# Side-chain substitutions in a minibinder for the toxin RelE

The target is the bacterial addiction module toxin RelE.

Target sequence: MSRVREIVRSTQFKRDFKKISASGRYSVSDFLEVVNLLAHDIPLPQKNRDHALTGEWKGFRECHIKPDWLLIYEKPQGQLILVLARTGSHSELF

Starting binder sequence: QSEEEEVEDDIAFLRLIIENMTKVGEGGAELALAFIRAFARKYRNNPEAARRIAELLELVAEKAAQ

Predicted complex (target, then binder):
């Protein structure tokens, strides 16, 4: 049975998440549903449109908690950790 | 940010996870415990913070019993 990954939040993720939480627009349980799957290494459903990023984000992945709510994360090779790098709308992140 | 502010941010985040753990499907309690272990290790040289984090185990048990 696989172990659950240790979750690490970047400094910028903490700021991103405070901003989203203060907006009142989004459900924390929707975020945690996705993080729960990622931490247990369960494949995300197609609706989350999980995919690898390129360029300056090489090594990171992006998924959609909601159509306009993105999560950028990394699972570094050889470590049982999940890094939460950024979260927010497409226009806020890109 | 001071360590005291970082501890408050981390504890607030832990409480948020615990309050929502029953809504995220099977594994939510394991996720909450994984966070508690990680933060307990992070603050192992801060007895006050470590104690506050360890007390959140009771909150996990309360939510699991609901």
């Amino acid at each position: 049975m696989s172990r659950v990954r240790e979750i690490v939040r970047s400094t910028q993720f903490k700021r991103d998440f405070k901003k989203i939480s203060a907006s009142g627009r989004y459900s924390v349980s929707d975020f945690l549903e996705v993080v729960n799957l990622l931490a247990h290494d369960i494949p995300l459903p197609q609706k989350n449109r999980d995919h690898a990023l390129t360029g300056e984000w090489k090594g990171f992945r992006e998924c959609h908690i909601k159509p306009d709510w993105l999560l950028i994360y990394e699972k570094p090779q050889g470590q049982l950790i999940l890094v939460l790098a950024r979260t927010g709308s497409h226009s806020e992140l890109f | 940010q001071s360590e005291e502010e970082e501890v408050e941010d981390d504890i607030a985040f832990l409480r948020l996870i615990i309050e929502n753990m029953t809504k995220v499907g099977e594994g939510g309690a394991e996720l909450a415990l994984a966070f508690i272990r990680a933060f307990a290790r992070k603050y192992r040289n801060n007895p006050e913070a470590a104690r506050r984090i360890a007390e959140l185990l009771e909150l996990v048990a309360e939510k699991a019993a609901q």

Every structure and outcome described here is computed, and none comes from a measurement.

## Asp9Glu

What happens when an acidic side chain in the binder's first helix grows by one carbon? Predicted affinity increases. Glu9 keeps the salt bridge to target Lys18, perhaps reaching it more comfortably, and binder Phe39 gains packing against target Arg9. This candidate becomes the parent sequence, the best so far and the basis for further substitutions.

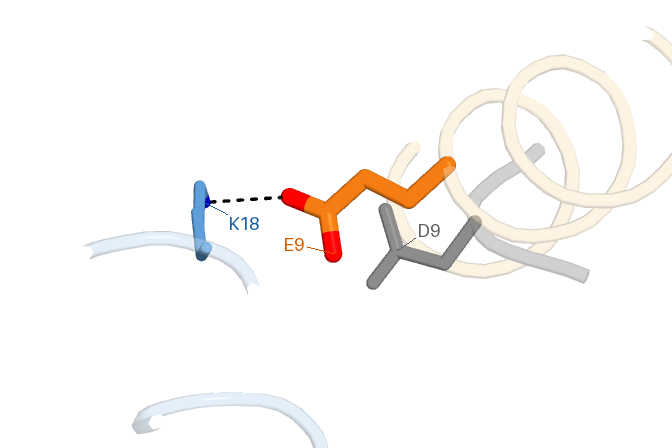
Asp9Glu is shown beside target Lys18, with the old side chain in gray, the new one in orange and the target in blue. Each close-up shows one of several predicted models, with close polar atoms joined by dashes; some don't hold up in repeat predictions, and the text doesn't count them.

## Asn20Met and Gly27Met

How do two methionines fare, in helices 1 and 2? Together they are predicted to be very damaging. Met20 lies against target Leu32, as Asn20 did. Met27 packs against target His40 and Ile42 where glycine made little contact, but binder Glu26 loses its backbone hydrogen bond to target Asn36. Either substitution could be responsible, and neither is kept.

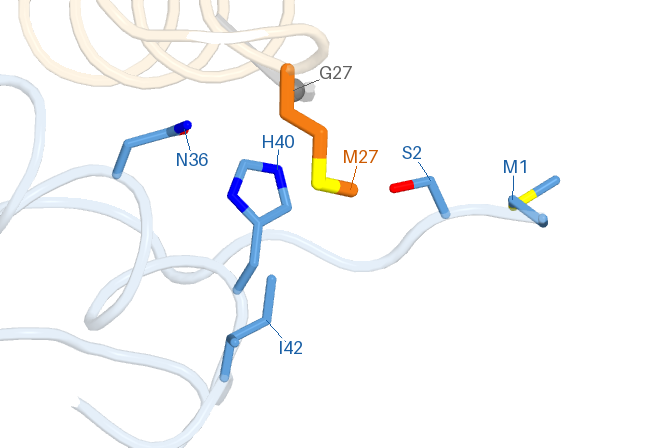
Gly27Met is shown with target Asn36, His40 and Ile42.

## Arg37Ala

Does it matter if Arg37 in helix 2 is cut back to alanine? Predicted affinity hardly changes, and the parent sequence stays. The arginine only grazes target Val4, so there is probably little to lose. Alanine makes no steady contact, and binder Phe39 leaves target Arg9.

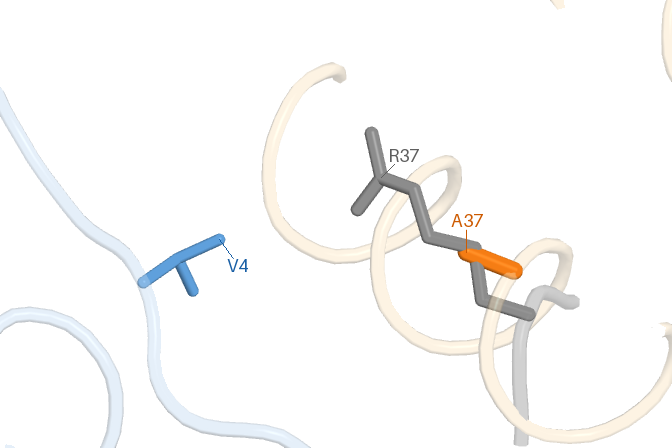
Arg37Ala appears beside target Val4.

## Leu31Ile and Phe35Tyr

What comes of two conservative substitutions in helix 2? The pair is predicted to weaken binding greatly and is dropped. Ile31 keeps leucine's contact with target Asn36 but loses target Ile7, which Tyr35 still touches. Binder Glu9 switches from target Lys18 to Lys14, and binder Val24 loses its backbone hydrogen bond to Asn36. Burying a hydroxyl may be costly, but the two effects cannot be separated.

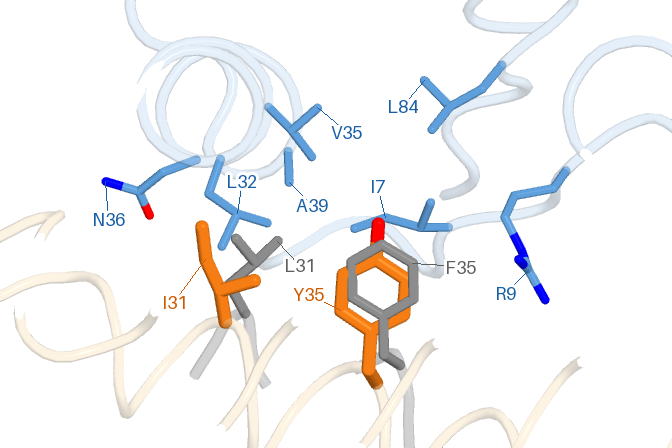
Leu31Ile and Phe35Tyr are drawn with target residues including Ile7, Asn36 and Leu84.

## Lys23Arg

Can arginine stand in for Lys23 in helix 1? The swap is predicted to be tolerated, but offers no gain and is not adopted. Lysine brushes target Glu33, and arginine brushes both Glu33 and Ser29. The unchanged charge and light contact probably explain the similar result.

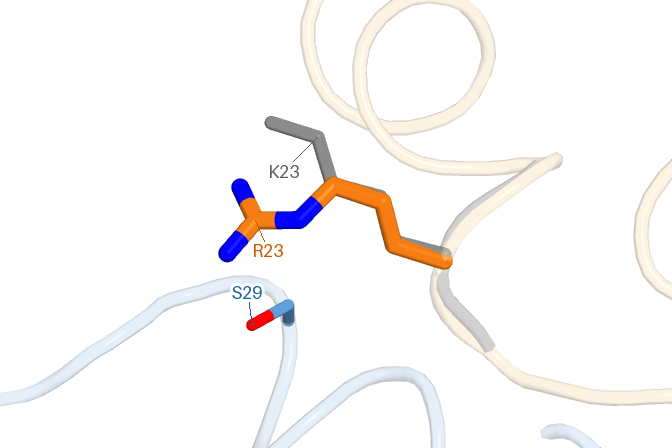
Lys23Arg is shown next to target Ser29.

## Leu16Val

What if Leu16 in helix 1 shrinks to valine? Predicted affinity decreases, so leucine stays. Both side chains rest on target Val28, and binder Leu31 even gains contact with target Val35, so the contacts do not explain the loss. Valine's lower helix propensity may contribute.

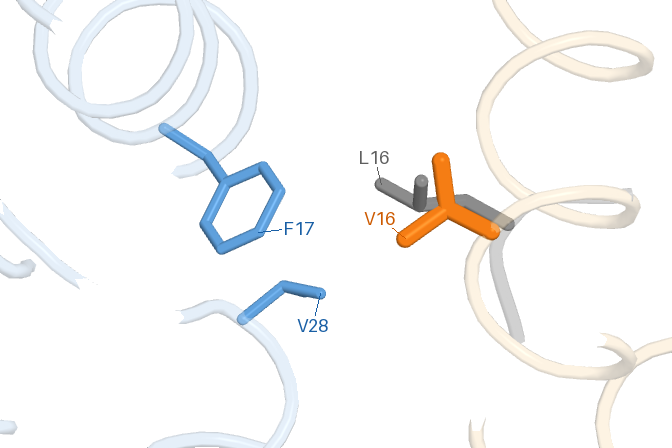
Leu16Val appears with target Phe17 and Val28.

## Glu30Pro

How does helix 2 respond to proline at position 30? The substitution is predicted to impair binding and is left behind. Glu30 hydrogen-bonds to target His40, whereas proline, with no polar side-chain group, only skims His40 and Val4. The backbone hydrogen bond from binder Glu26 to target Asn36 also disappears.

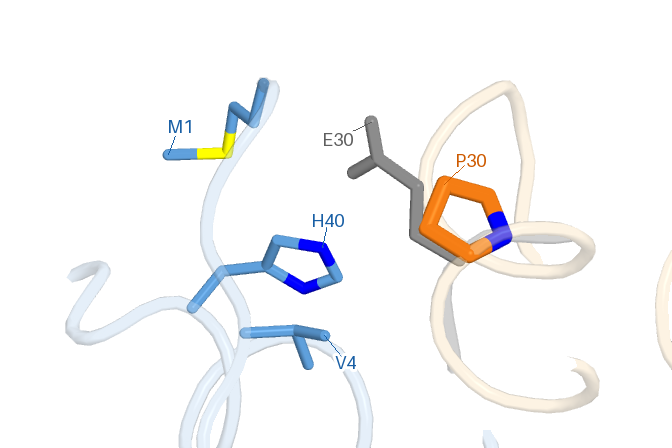
Glu30Pro is drawn with target Met1, Val4 and His40.

## Leu31Phe

Does an aromatic ring suit position 31 in helix 2? This candidate is expected to be a weaker binder than the parent sequence, which stands. Leucine touches target Ile7 and Asn36, and phenylalanine trades Ile7 for Leu32 and Val35. Binder Val24 and Glu26 both lose backbone hydrogen bonds to Asn36, suggesting that the ring crowds this region.

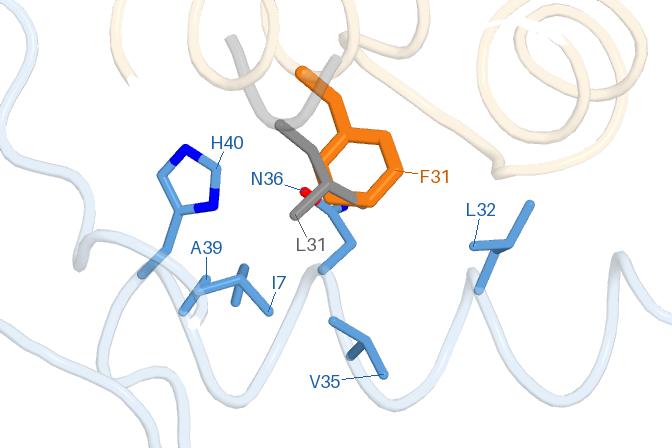
Leu31Phe is shown among target Ile7, Leu32, Val35 and Asn36.

## Val24Lys

What does a positive charge do at position 24, near the end of helix 1? Predicted affinity decreases sharply, and valine is retained. Val24 nestles against target Leu32, Glu33 and Asn36, with a backbone hydrogen bond to Asn36. Lysine keeps only Glu33, adding target Ser29 and a salt bridge to target Asp30, while binder Glu9 loses its bridge to target Lys18. The new charge pair apparently cannot replace valine's compact fit.

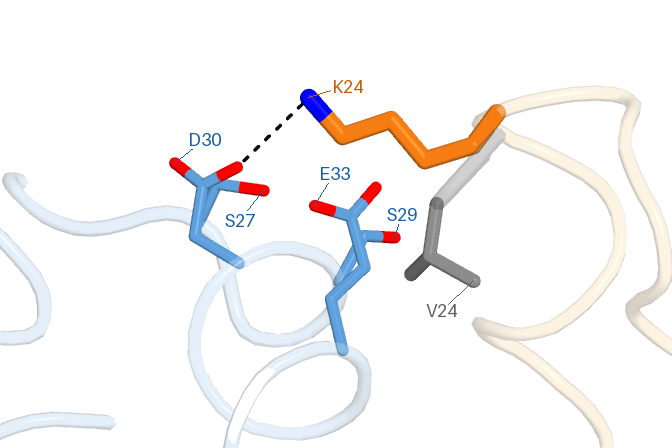
Val24Lys is shown with target Ser29, Asp30 and Glu33, with the old binder overlaid on the new pose.

## Ala38Gly

What follows from removing the methyl group of Ala38 in helix 2? The substitution is predicted to strengthen binding. Alanine presses on target Glu6, while glycine lightly meets target Glu6, Ile7 and Val8. Target Lys14 now pairs with binder Glu9 and Asp10 instead of binder Glu6, although binder Val24 loses its contact with target Glu33 and its hydrogen bond to Asn36.

Glycine usually destabilizes a helix, but here it may let the helix settle closer to the target's strand. Gly38 joins Glu9 in the parent sequence.

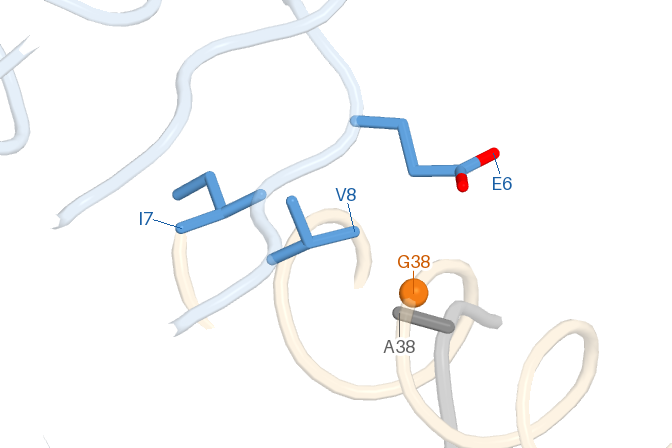
Ala38Gly appears alongside target Glu6, Ile7 and Val8.

## Glu9Trp

How does tryptophan compare with glutamate at binder position 9? It is predicted to weaken binding, so Glu9 remains. Glutamate forms salt bridges with target Lys14 and Lys18. Tryptophan lies against target Arg9, Lys14 and Phe17 but carries no charge, and binder Asp10 also loses its bridge to Lys14. This basic patch seems to reward charge pairing over bulk.

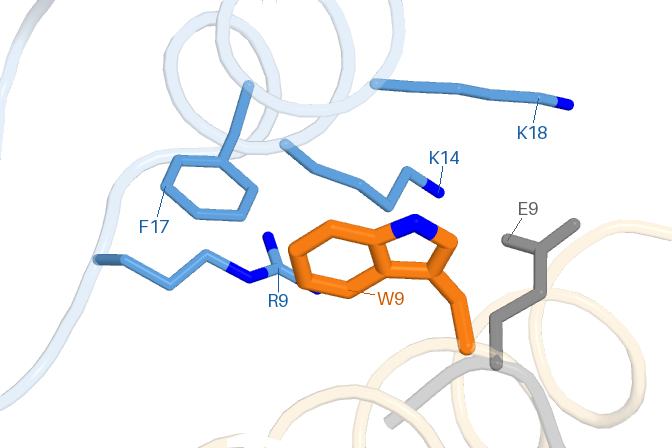
Glu9Trp is drawn with target Arg9, Lys14, Phe17 and Lys18.

## Ala34Lys

What if Ala34 in helix 2 becomes lysine? The result is expected to be a much weaker binder and is set aside. Ala34 packs against target Ile7, and their backbones share a hydrogen bond. Lysine loses both interactions, instead touching target Val4 and hydrogen-bonding to its backbone. A long side chain probably prevents close approach to the strand.

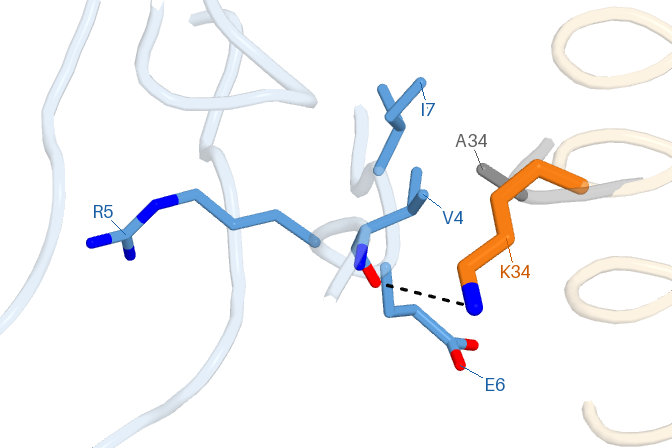
Ala34Lys is shown beside target Val4, Arg5, Glu6 and Ile7.

## Arg37Asn

Does asparagine at binder position 37 make a difference? Predicted affinity stays about level, and the parent sequence is unchanged. Arg37, which now hydrogen-bonds to the backbone of target Val4, gives way to a residue that leans on target Glu6. With alanine also tolerated, this position seems undemanding.

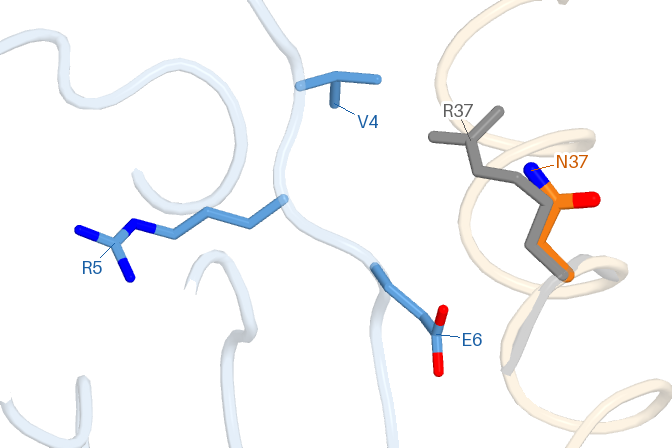
Arg37Asn appears with target Val4, Arg5 and Glu6.

## Asp10Leu

What is the effect of a hydrophobic residue at position 10 in helix 1? Leucine is predicted to be damaging and is not kept. Aspartate bridges to target Arg9 and Lys14, whereas leucine scarcely reaches Arg9. Binder Glu9 turns to Arg9 and abandons target Lys14 and Lys18, so removing one charge appears to unsettle the wider network.

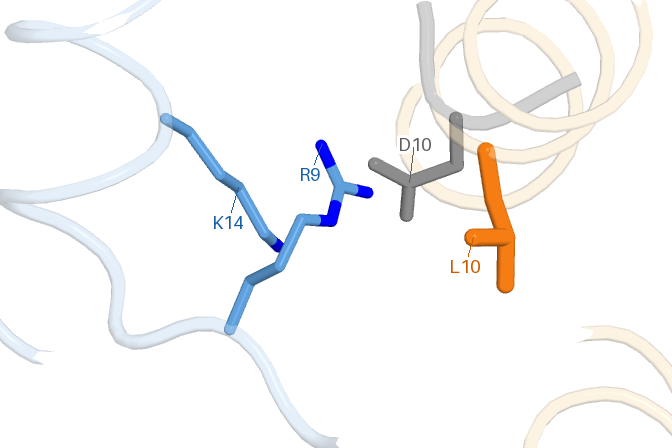
Asp10Leu is drawn beside target Arg9 and Lys14.

## Asn20Phe

How does phenylalanine fare in place of Asn20 in helix 1? It is predicted to impair binding severely, so asparagine stays. Both residues contact target Val28, leaving no clear local explanation. Elsewhere, binder Lys23 parts from target Ser29 and binder Glu9 from target Lys14, which may mean that the ring shifts the helix.

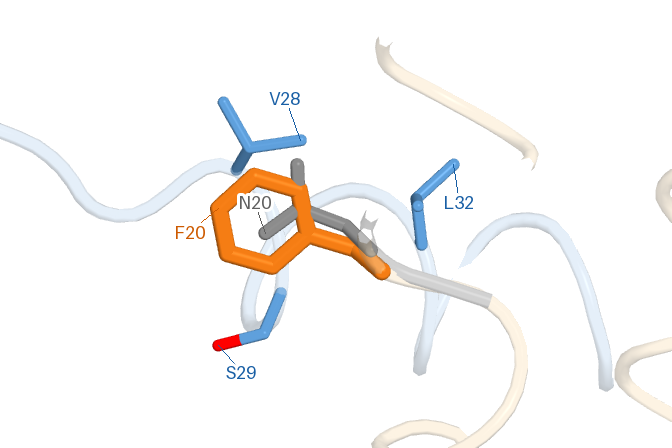
Asn20Phe is shown with target Val28, Ser29 and Leu32.

## Gly38Val

What happens when binder position 38 takes a branched side chain? Predicted affinity decreases, and glycine holds its place. Valine sits against target Glu6, as alanine did, and binder Glu9 and Asp10 lose their salt bridges to target Lys14. Both alanine and valine trail glycine, consistent with a shortage of room.

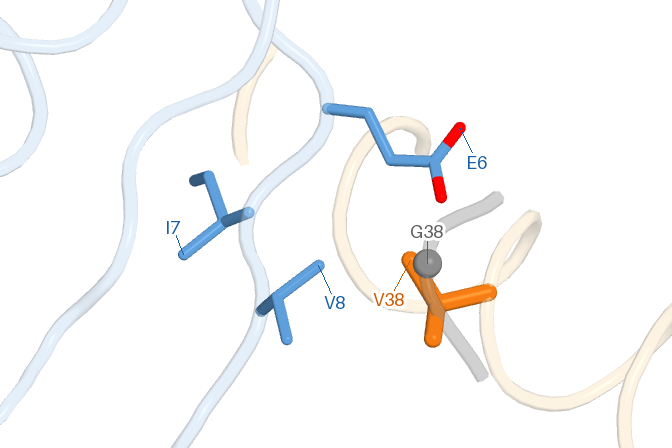
Gly38Val appears next to target Glu6, Ile7 and Val8.

## Leu31Val and Leu57Thr

What comes of shortening two leucines, in helices 2 and 3? The combination is predicted to be advantageous, and both substitutions enter the parent sequence. Leu31 touches target Leu32, Val35 and Asn36, while valine keeps only Asn36, and binder Val24 regains target Glu33. Position 57 has no steady target contact in either form. Less bulk at 31 may ease the fit, but neither substitution can be credited alone.

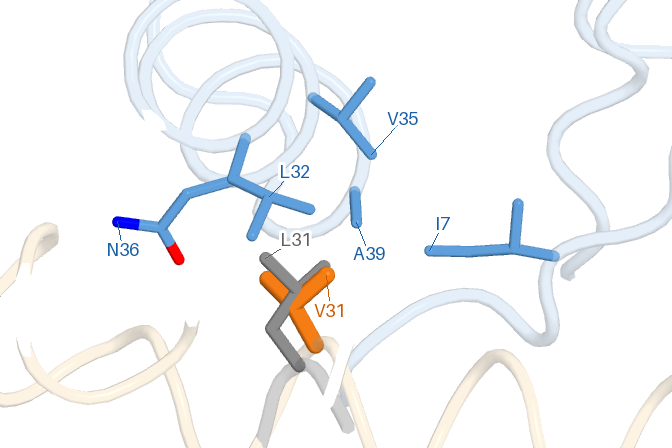
Leu31Val is drawn with target residues including Leu32, Val35 and Asn36.

## Met21Gln and Lys42Tyr

How do glutamine at 21 in helix 1 and tyrosine at 42 in helix 2 perform together? They are predicted to weaken binding, and neither is carried forward. Glutamine loses methionine's faint contact with target Leu32, and binder Val24 exchanges target Asn36 for Ser29. Neither residue at 42 steadily touches the target, and the cause remains uncertain.

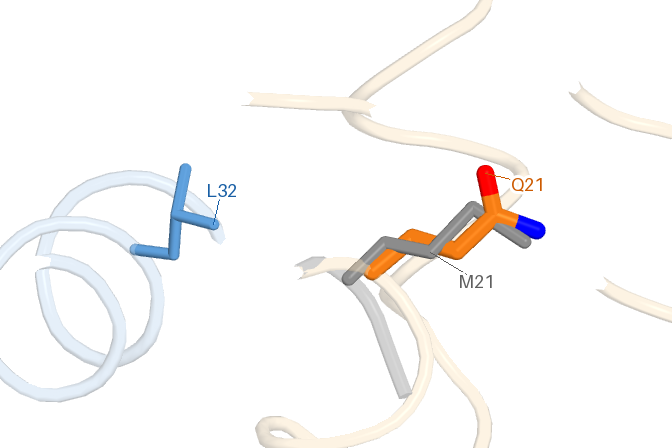
Met21Gln is shown near target Leu32.

## Asp10Glu

What does one extra carbon do for the acid at binder position 10? Predicted affinity decreases, so Asp10 stays. Glutamate preserves the salt bridges to target Arg9 and Lys14 and adds packing against Lys14. However, binder Glu9 loses its hold on Lys14, and binder Lys42 comes near that like charge. The longer acid may compete with its neighbor.

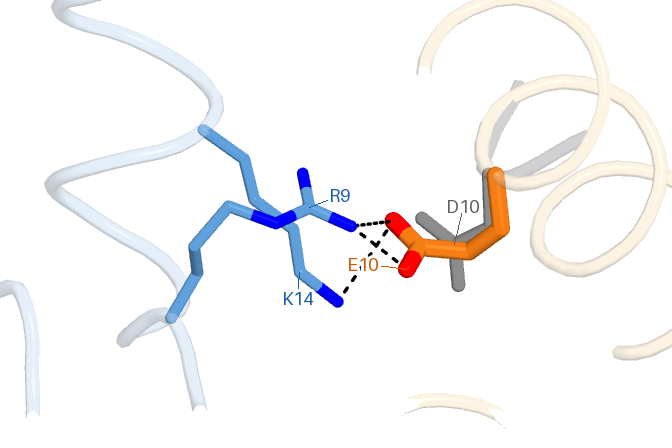
Asp10Glu appears with target Arg9 and Lys14.

## The final design

The best design overall carries Asp9Glu, Leu31Val, Ala38Gly and Leu57Thr. It is expected to be a much stronger binder than the starting design, and its interface is predicted with confidence.

Final binder sequence: QSEEEEVEEDIAFLRLIIENMTKVGEGGAEVALAFIRGFARKYRNNPEAARRIAELTELVAEKAAQ

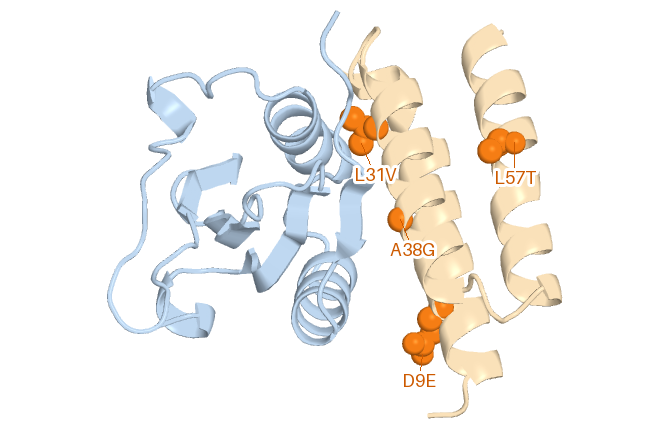
The final complex shows the target in pale blue and the binder in pale orange, with side chains that differ from the start as orange spheres.

## What RelE wants from a binder

On helix 1, the predictions favor two acids facing target Arg9, Lys14 and Lys18, and length matters: glutamate at 9, aspartate at 10. Hydrophobic packing continues along the helix, with binder Phe13 on target Arg9 and Phe17, binder Leu16 on target Val28, and binder Ile17 and Val24 on target Leu32.

On helix 2, they favor small residues against the target's strand, alanine at 34 and glycine at 38, plus a hydrogen-bonding glutamate at 30 for target His40. Valine at 31 is favored, though seen only together with Thr57. In the final model, binder Phe35 packs against target Ile7, Phe31 and Leu84, and binder Arg41 pairs with target Glu6, but neither was varied alone.

Binder positions 23 and 37 tolerate the alternatives tried. The predictions argue against aromatic bulk at 9, 20 or 31, leucine at 10, valine at 16 or 38, proline at 30, and lysine at 24 or 34.